# Fitting a nanobody to the helical surface of FliT

The site on FliT, a flagellar protein from Lachnospiraceae, mixes charged and hydrophobic side chains along its helices. A binder must cover the hydrophobic surface without stranding the neighboring charges away from water or a partner. All structures and outcomes here are computed predictions, not measurements.

Target sequence: MTGAYIDEIIKQYQKQYRIMTEIEHLTGELESAIQANDHVSIQLVLEMRQQAIHEMEACRRAVIILIDSIPVEQSGHIKGLLNKADDDIPGNEQEELLREKSYKVYEIVRHVIEMDRKLSLKTAGKDSFYYT

Starting nanobody: QVQLVESGGGSVQAGGSLRLSCAASGSVSSIDDMGWYRQAPGKQRELVAAISKSGLTDYADFVKGRFTISRDNAKNTVYLQMNSLKPEDTAVYYCKAYVYKGWVPDDWDSYWGQGTQVTVSS

Predicted starting complex, target first:
Amino acid sequence: MTGAYIDEIIKQYQKQYRIMTEIEHLTGELESAIQANDHVSIQLVLEMRQQAIHEMEACRRAVIILIDSIPVEQSGHIKGLLNKADDDIPGNEQEELLREKSYKVYEIVRHVIEMDRKLSLKTAGKDSFYYT
Amino acid sequence: QVQLVESGGGSVQAGGSLRLSCAASGSVSSIDDMGWYRQAPGKQRELVAAISKSGLTDYADFVKGRFTISRDNAKNTVYLQMNSLKPEDTAVYYCKAYVYKGWVPDDWDSYWGQGTQVTVSS
Repeated sequence: MTGAYIDEIIKQYQKQYRIMTEIEHLTGELESAIQANDHVSIQLVLEMRQQAIHEMEACRRAVIILIDSIPVEQSGHIKGLLNKADDDIPGNEQEELLREKSYKVYEIVRHVIEMDRKLSLKTAGKDSFYYT
Repeated sequence: QVQLVESGGGSVQAGGSLRLSCAASGSVSSIDDMGWYRQAPGKQRELVAAISKSGLTDYADFVKGRFTISRDNAKNTVYLQMNSLKPEDTAVYYCKAYVYKGWVPDDWDSYWGQGTQVTVSS
């Protein structure tokens, strides 16, 4: 049932938001450790952040599988809601909730990428999840 | 654009081992993650294991250390070593590749293989 898949996708985005909140916090801790030149804390925080990124990637894969399980004539619409396409209008409250939850993740991911970019002025590249 | 070909399936007695292989061809430089899924008759397709380009792994709980996923990036091939096989492992095993297009917005392509049958008899 397509509705059951959409409910599970919403749960995955709620989980993604919690994980991104932790990554945001850890990124702030990383900034403080860098400013303090505290190399032990830098390494610890990087390891914690990498574990959280791994969990985020698993949630991302879960969303993809759920969307792949939806019939093709509906899955394009559902994916369009996630990509902020102006032409894809939510058809009901469930789809409105999906758009809302995915947009919250989009916003915090954007914010964390910007934080990471500022830190990457000195450590560019492979430690950022936006290069995965 | 990406084709996936599984091999290594077959029949084995309970307690035995099999090694599955999945070779990617086509636009292989764009592949990010790869993984194995399975589908038993009358059941939904479920994750078995996934591996990132950097080698980070994720396993379903039912694996319990019996299966090992690995990846050869130079050959664009993913492997699943299945040990201590049980009759409940009988399924069609599918290879999957993920091509991520970005996080902002979140976008991707995914590709499936045709599947390879694994049969475990008691």

Numbering is sequential along each chain rather than by an antibody scheme. Initially, binder Asp33 and Asp58 pair with target Arg61, while the long CDR3 loop reaches target residues including Arg60, Ile64, Asp68, Lys79 and Val109. Each variant edits the nanobody and is compared with the reference, the best design so far.

## 1. Asp33Tyr

Binder Asp33, in CDR1, forms a salt bridge with target Arg61. If the binder takes on Asp33Tyr, its engagement with the target is predicted to be enhanced. The ring lies against target Arg61 and Ile65, and binder Tyr37 and Tyr98 gain hydrogen bonds to target Asp68. With binder Asp58 already pairing with the arginine, added surface is probably more useful than another charge. This variant becomes the reference.

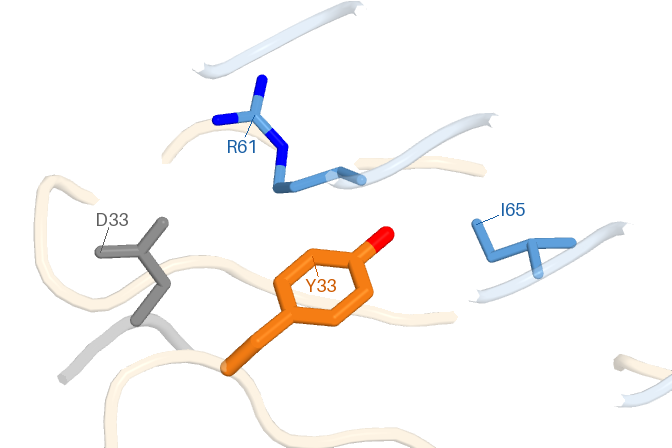
Asp33Tyr beside target Arg61 and Ile65, with the old side chain gray, the new one orange and target residues blue. Here and below, any dashes link polar atoms that lie close in one sampled model; the text counts only contacts that most of the models share.

## 2. Val104Trp

In CDR3, Val104 rests against target Tyr106, Val109 and Arg110. Predicted affinity following Val104Trp turns out far lower, and the binder cannot be placed reliably. The bulky indole probably overfills a space suited to an aliphatic side chain.

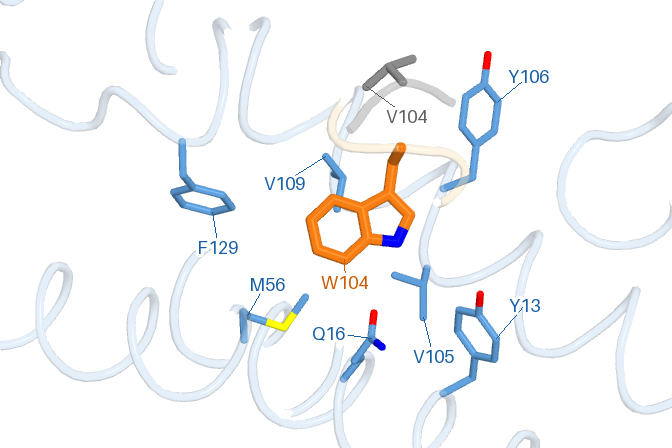
Val104Trp with target Val105, Tyr106 and Val109.

## 3. Pro105Val

The next loop residue, Pro105, contacts target Tyr106. Modelling estimates that Pro105Val greatly diminishes binding, and no dependable complex emerges. Valine is also nonpolar, so the loss may reflect proline's ability to restrain the backbone.

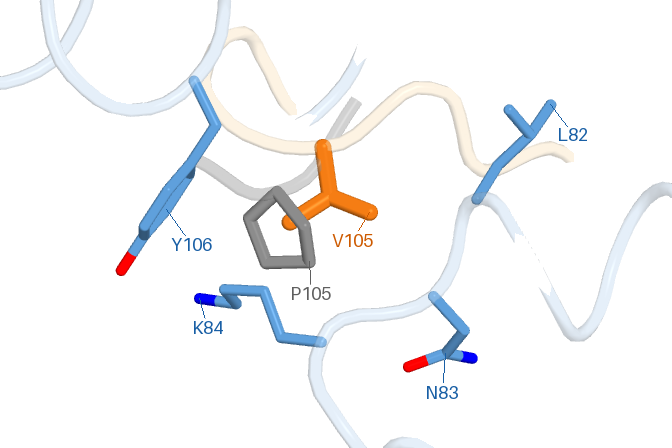
Pro105Val with target Leu82, Asn83 and Tyr106.

## 4. Tyr33Trp/Tyr98Thr

Binder Tyr33 covers target Arg61 and Ile65, while Tyr98 in CDR3 touches target Ile64 and hydrogen-bonds to Asp68. With both edits, engagement is expected to improve. Trp33 spans target Arg61, Ile64 and Ile65, whereas Thr98 only grazes Ile64. Framework Trp112 also meets target Asp68. The larger ring may take over surface that the tyrosine vacates, although neither edit is isolated. Both are carried forward.

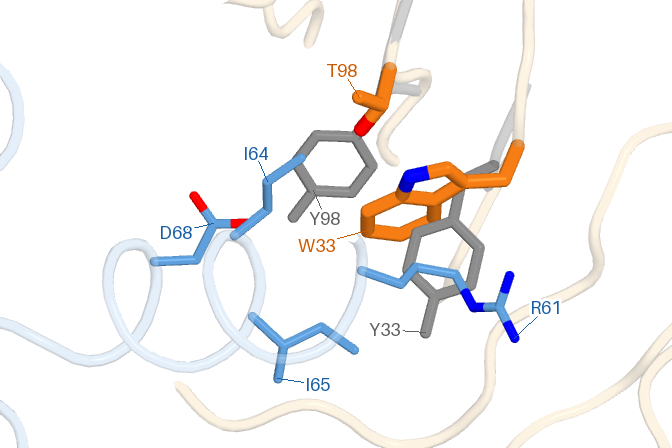
Tyr33Trp/Tyr98Thr with target Arg61, Ile64, Ile65 and Asp68.

## 5. Asp106Tyr/Trp108Tyr

In CDR3, Asp106 pairs with target Arg60. Trp108 lies across target Ile64, Ile67 and Lys79, with a backbone hydrogen bond to that lysine. Computed affinity after these edits is far lower, with no trustworthy binding geometry. Removing a salt bridge while shrinking a ring may loosen the loop, but the effects cannot be separated.

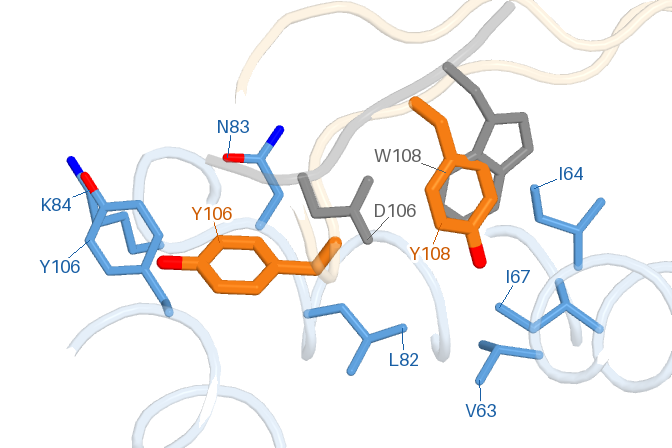
Asp106Tyr/Trp108Tyr with target Ile64, Ile67, Leu82 and Tyr106.

## 6. Tyr100Phe/Pro105Arg/Asp106Glu

Within CDR3, Tyr100 touches target Arg60 and Ile64, Pro105 meets target Tyr106, and Asp106 pairs with target Arg60. The model estimates that these edits sharply reduce binding, and it leaves the new contacts uncertain. Losing proline is a plausible cause, given variant 3.

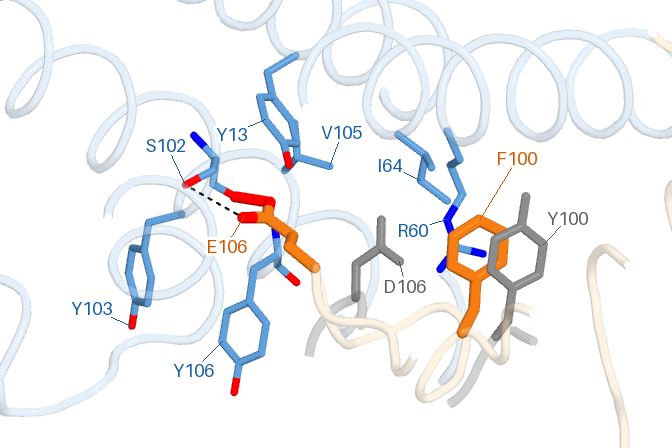
Tyr100Phe and Asp106Glu with target Tyr13, Arg60, Ile64 and Tyr106.

## 7. Trp103Ser/Asp106Glu

Trp103, in CDR3, contacts target Met56, Arg60, Val109 and Phe129, and binder Asp106 bridges to the same arginine. If the binder adopts both edits, engagement is predicted to be severely impaired. No convincing placement is found. Serine offers little nonpolar surface, and the longer acid may also disturb the loop.

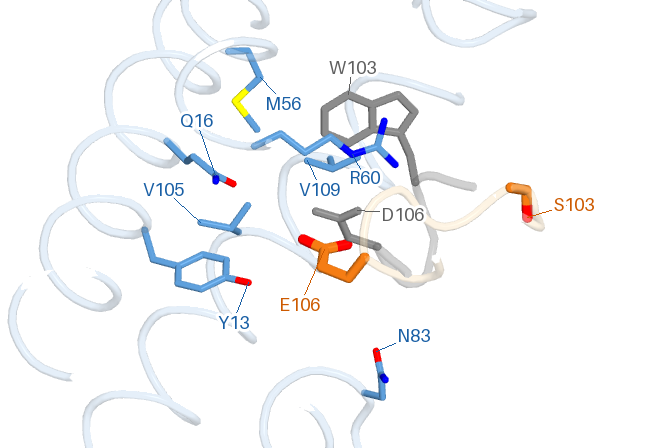
Trp103Ser/Asp106Glu laid onto the earlier design's pose, with target Met56, Arg60 and Val109.

## 8. Trp103Asp/Trp108Tyr

These binder tryptophans cover separate patches, around target Met56 and Val109 and around target Ile64 and Ile67. Predicted affinity following the edits falls steeply, and the bound arrangement is unresolved. Bringing a carboxylate to a largely nonpolar patch may be costly, though the smaller ring could contribute.

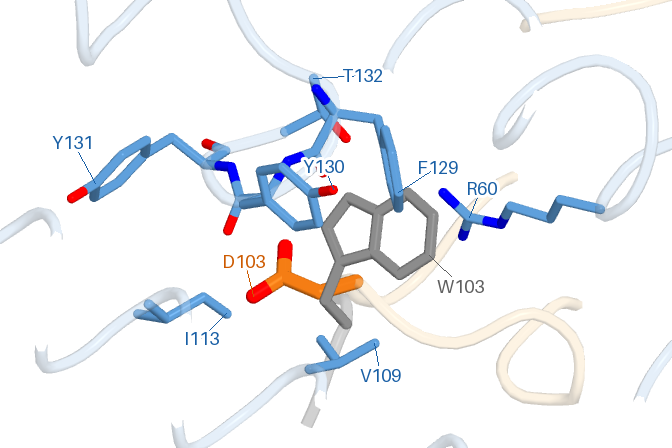
Trp103Asp with target Arg60, Val109, Ile113 and Phe129.

## 9. Lys53Arg

Lys53, in CDR2, has no persistent partner on the target. Modelling suggests that Lys53Arg leaves binding about the same. Arginine keeps the charge and likewise finds no partner, which probably explains the tolerance. A hydrogen bond from binder Gln44 to target Tyr5 disappears at little apparent cost. Variant 4 remains the reference.

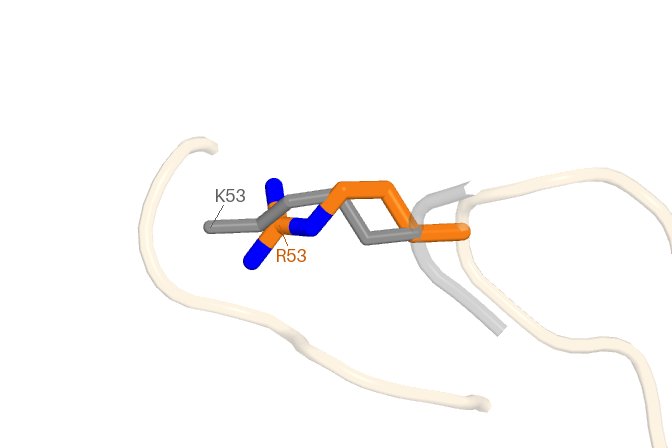
Lys53Arg, with no target residue near enough to draw.

## 10. Gly102Arg/Asp106Ser/Ser110Gly

CDR3 holds target Arg60 through the Gly102 backbone and the Asp106 side chain, while Ser110 brushes target Asp68. With these edits, engagement is expected to be much weaker. Binder Arg102 and Ser106 only skim target Thr132 and Asn83, respectively, and binder Asp107 loses its salt bridge to target Lys79. Giving up both links to Arg60 probably contributes.

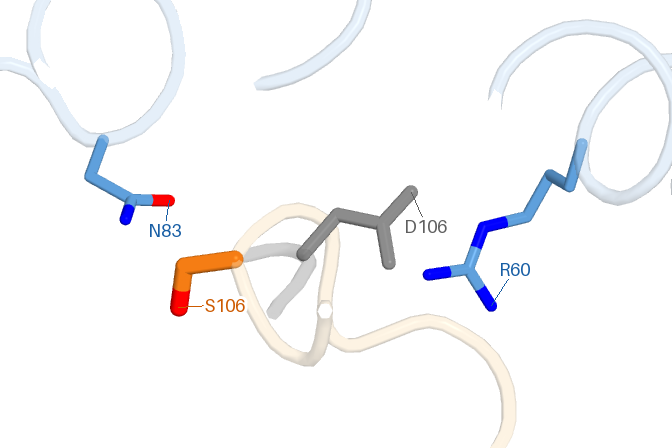
Asp106Ser with target Arg60 and Asn83.

## 11. Thr57Ala/Trp103Leu

Thr57 in CDR2 makes no lasting contact, whereas binder Trp103 spans target Met56, Arg60, Val109 and Phe129. Computed affinity turns out far lower. Leucine touches target Ile113 instead, and the binder loses a hydrogen bond to target Asp68 and the salt bridge to Lys79. The loop may resettle without enough compensating contacts, though an indirect effect of Thr57Ala is possible.

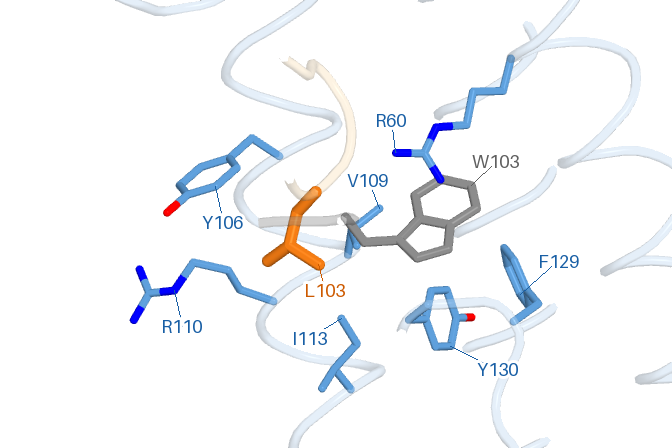
Trp103Leu with target Arg60, Val109, Ile113 and Phe129.

## 12. Lys96Asp/Asp106Phe

In CDR3, Lys96 and Asp106 form salt bridges with target Asp68 and Arg60, respectively. The model estimates that these edits diminish binding. The binder shifts, and its Phe106 reaches target Arg60, Ile64 and Tyr106. However, binder Asp96 finds no partner, and framework Tyr37 lets go of target Asp68. Charge reversal beside that acid plausibly outweighs the new packing.

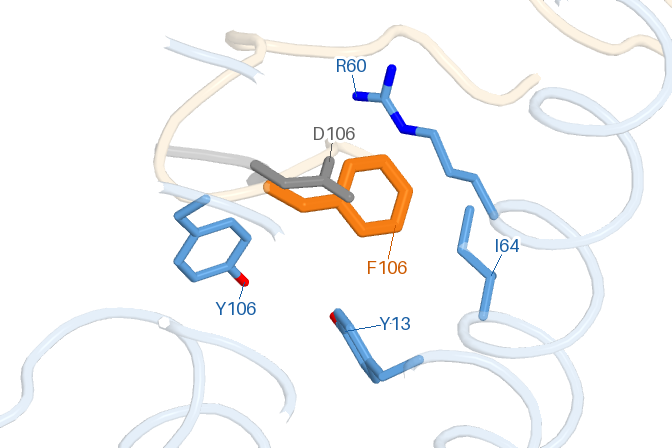
Asp106Phe with target Tyr13, Arg60, Ile64 and Tyr106.

## 13. Ser52Arg/Pro105Phe

Ser52 in CDR2 has no regular contact, and binder Pro105 rests on target Tyr106. If the binder takes on both edits, predicted engagement is greatly impaired. Arg52 brings a positive charge against target Arg61. Phe105 occupies target Met56 and Arg60, which binder Trp103 leaves. Both repulsion and loop rearrangement could be responsible.

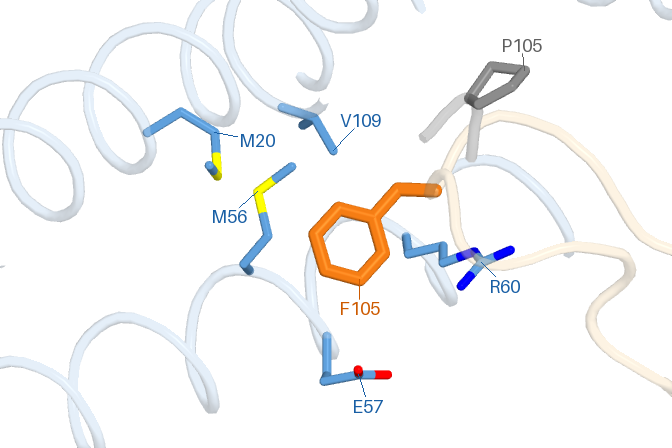
Pro105Phe with target Met56, Arg60 and Val109, the old binder laid onto the new pose.

## 14. Tyr100Phe/Gly102Asn/Trp108Asp

Binder Tyr100 and Gly102 engage target Arg60, while Trp108 covers target Ile64, Ile67 and Lys79. Modelled affinity following these edits is far lower, and no reliable interface can be described. Aspartate probably suits the isoleucines poorly, and replacing glycine may restrict the loop's turn.

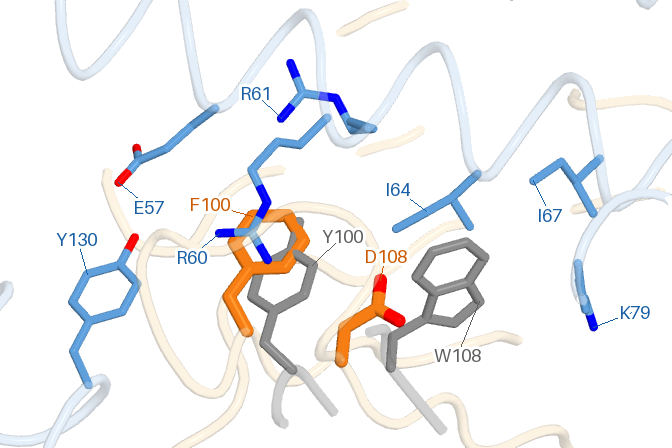
Tyr100Phe and Trp108Asp with target Arg60, Ile64, Ile67 and Lys79.

## 15. Asp58Gly/Tyr100Trp

Asp58 in CDR2 pairs with target Arg61, and binder Tyr100 lies on target Arg60 and Ile64. Calculation suggests that the edits greatly weaken binding. The binder moves, Gly58 offers no stable contact, and Trp100 retains only target Arg60. Leaving Arg61 without its polar partner may matter, as may the larger ring.

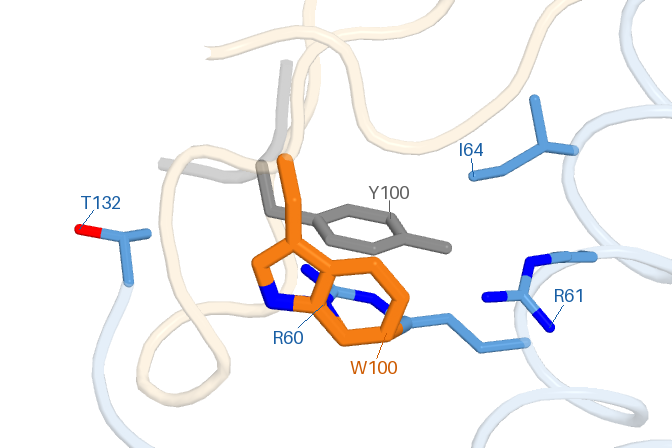
Tyr100Trp with target Arg60, Arg61 and Ile64.

## 16. Asp58Gln/Trp103Leu/Asp106Gln

Binder Asp58 and Asp106 pair with target Arg61 and Arg60, and Trp103 covers the patch around target Met56. With all three edits, engagement is predicted to be roughly preserved. Gln58 hydrogen-bonds to target Arg61, Leu103 meets target Ile113 and Tyr130, and Gln106 touches target Leu82 and hydrogen-bonds to Ser102. The backbone of binder Val104 now engages target Arg60. Such replacement contacts may explain why leucine is tolerated here, unlike in variant 11. The reference is unchanged.

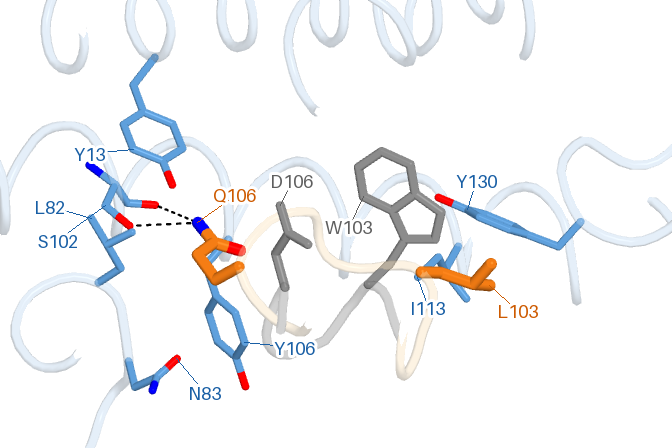
Trp103Leu and Asp106Gln with target Leu82, Ser102, Ile113 and Tyr130.

## 17. Trp33Leu/Trp103Glu/Ser110Ala

Binder Trp33 spans target Arg61, Ile64 and Ile65, Trp103 covers the target's Met56 patch, and Ser110 grazes target Asp68. Predicted affinity turns out far lower. Leu33 keeps only target Arg61, Glu103 turns to target Arg117 and Tyr131, and binder Gly102 releases target Arg60. The new salt bridge to Arg117 apparently cannot repay the lost aromatic packing.

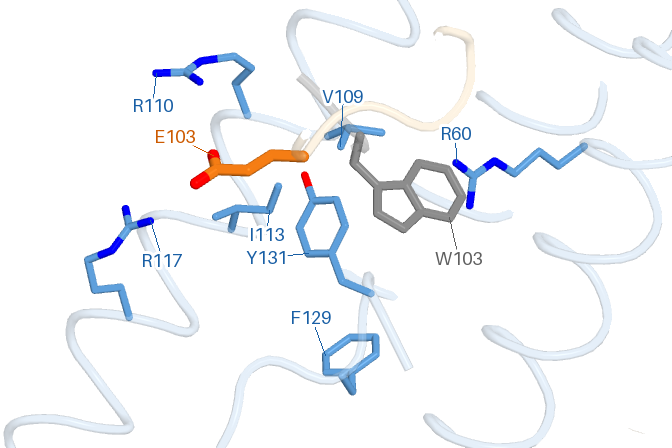
Trp103Glu with target Arg60, Arg117 and Tyr131.

## 18. Leu56Ser/Val104Ile/Trp108Tyr

Leu56 in CDR2 lacks a consistent contact. Binder Val104 touches target Tyr106 and Arg110, and Trp108 covers target Ile64, Ile67 and Lys79. The model estimates that these edits boost binding. Ser56 hydrogen-bonds to target Arg61. Ile104 fits against target Tyr106 and Val109 while its backbone bonds to Arg60, and Tyr108 keeps only target Ile64. Binder Tyr100 also gains a hydrogen bond to target Glu57.

The new polar contacts and adjusted loop may outweigh the smaller ring, but no single edit can be credited. Trp108Tyr also occurs in variants 5 and 8, so those losses probably depend on its companions. All three edits are kept.

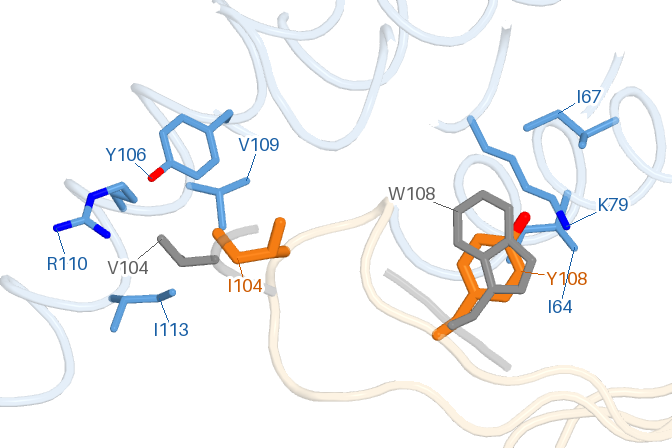
Val104Ile and Trp108Tyr with target Ile64, Lys79, Tyr106 and Val109.

## What FliT asks of a binder

Variant 18 is the best overall and is predicted to bind far better than the starting nanobody. It carries Asp33Trp/Leu56Ser/Tyr98Thr/Val104Ile/Trp108Tyr.

Final sequence: QVQLVESGGGSVQAGGSLRLSCAASGSVSSIDWMGWYRQAPGKQRELVAAISKSGSTDYADFVKGRFTISRDNAKNTVYLQMNSLKPEDTAVYYCKATVYKGWIPDDYDSYWGQGTQVTVSS

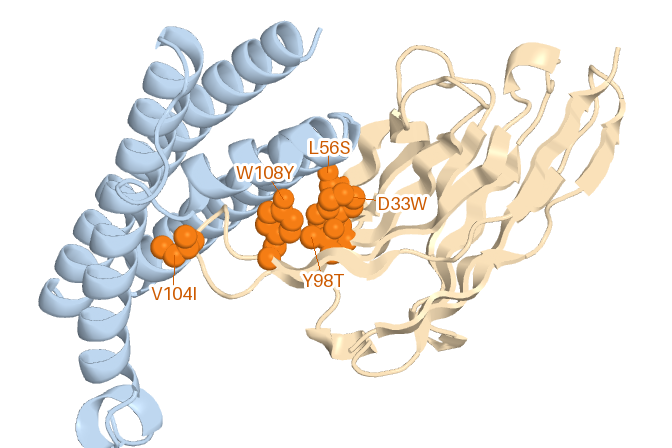
The final complex, with the target pale blue, the binder pale orange and side chains that differ from the start as orange spheres.

The predictions favor an aromatic side chain at binder position 33, covering target Arg61 and the nearby isoleucines. They also favor polar partners for the surrounding charges: binder Ser56 and Asp58 for target Arg61, binder Tyr37 and Lys96 for target Asp68, and binder Tyr100 for target Glu57.

In CDR3, the favored loop keeps Gly102 and Pro105 and holds target Arg60 through backbone hydrogen bonds. It places a large hydrophobic residue at 103, a branched aliphatic one at 104 against target Tyr106 and Val109, and an aromatic one at 108 over target Ile64. Binder Asp106 stays, now hydrogen-bonded to target Tyr13, although glutamine is tolerated in one combination.

The clearest edits to avoid are tryptophan at binder position 104 and replacement of Pro105. Less directly, the combined edits argue against small polar or acidic residues at binder position 103, and against like charges beside target Arg61 or Asp68.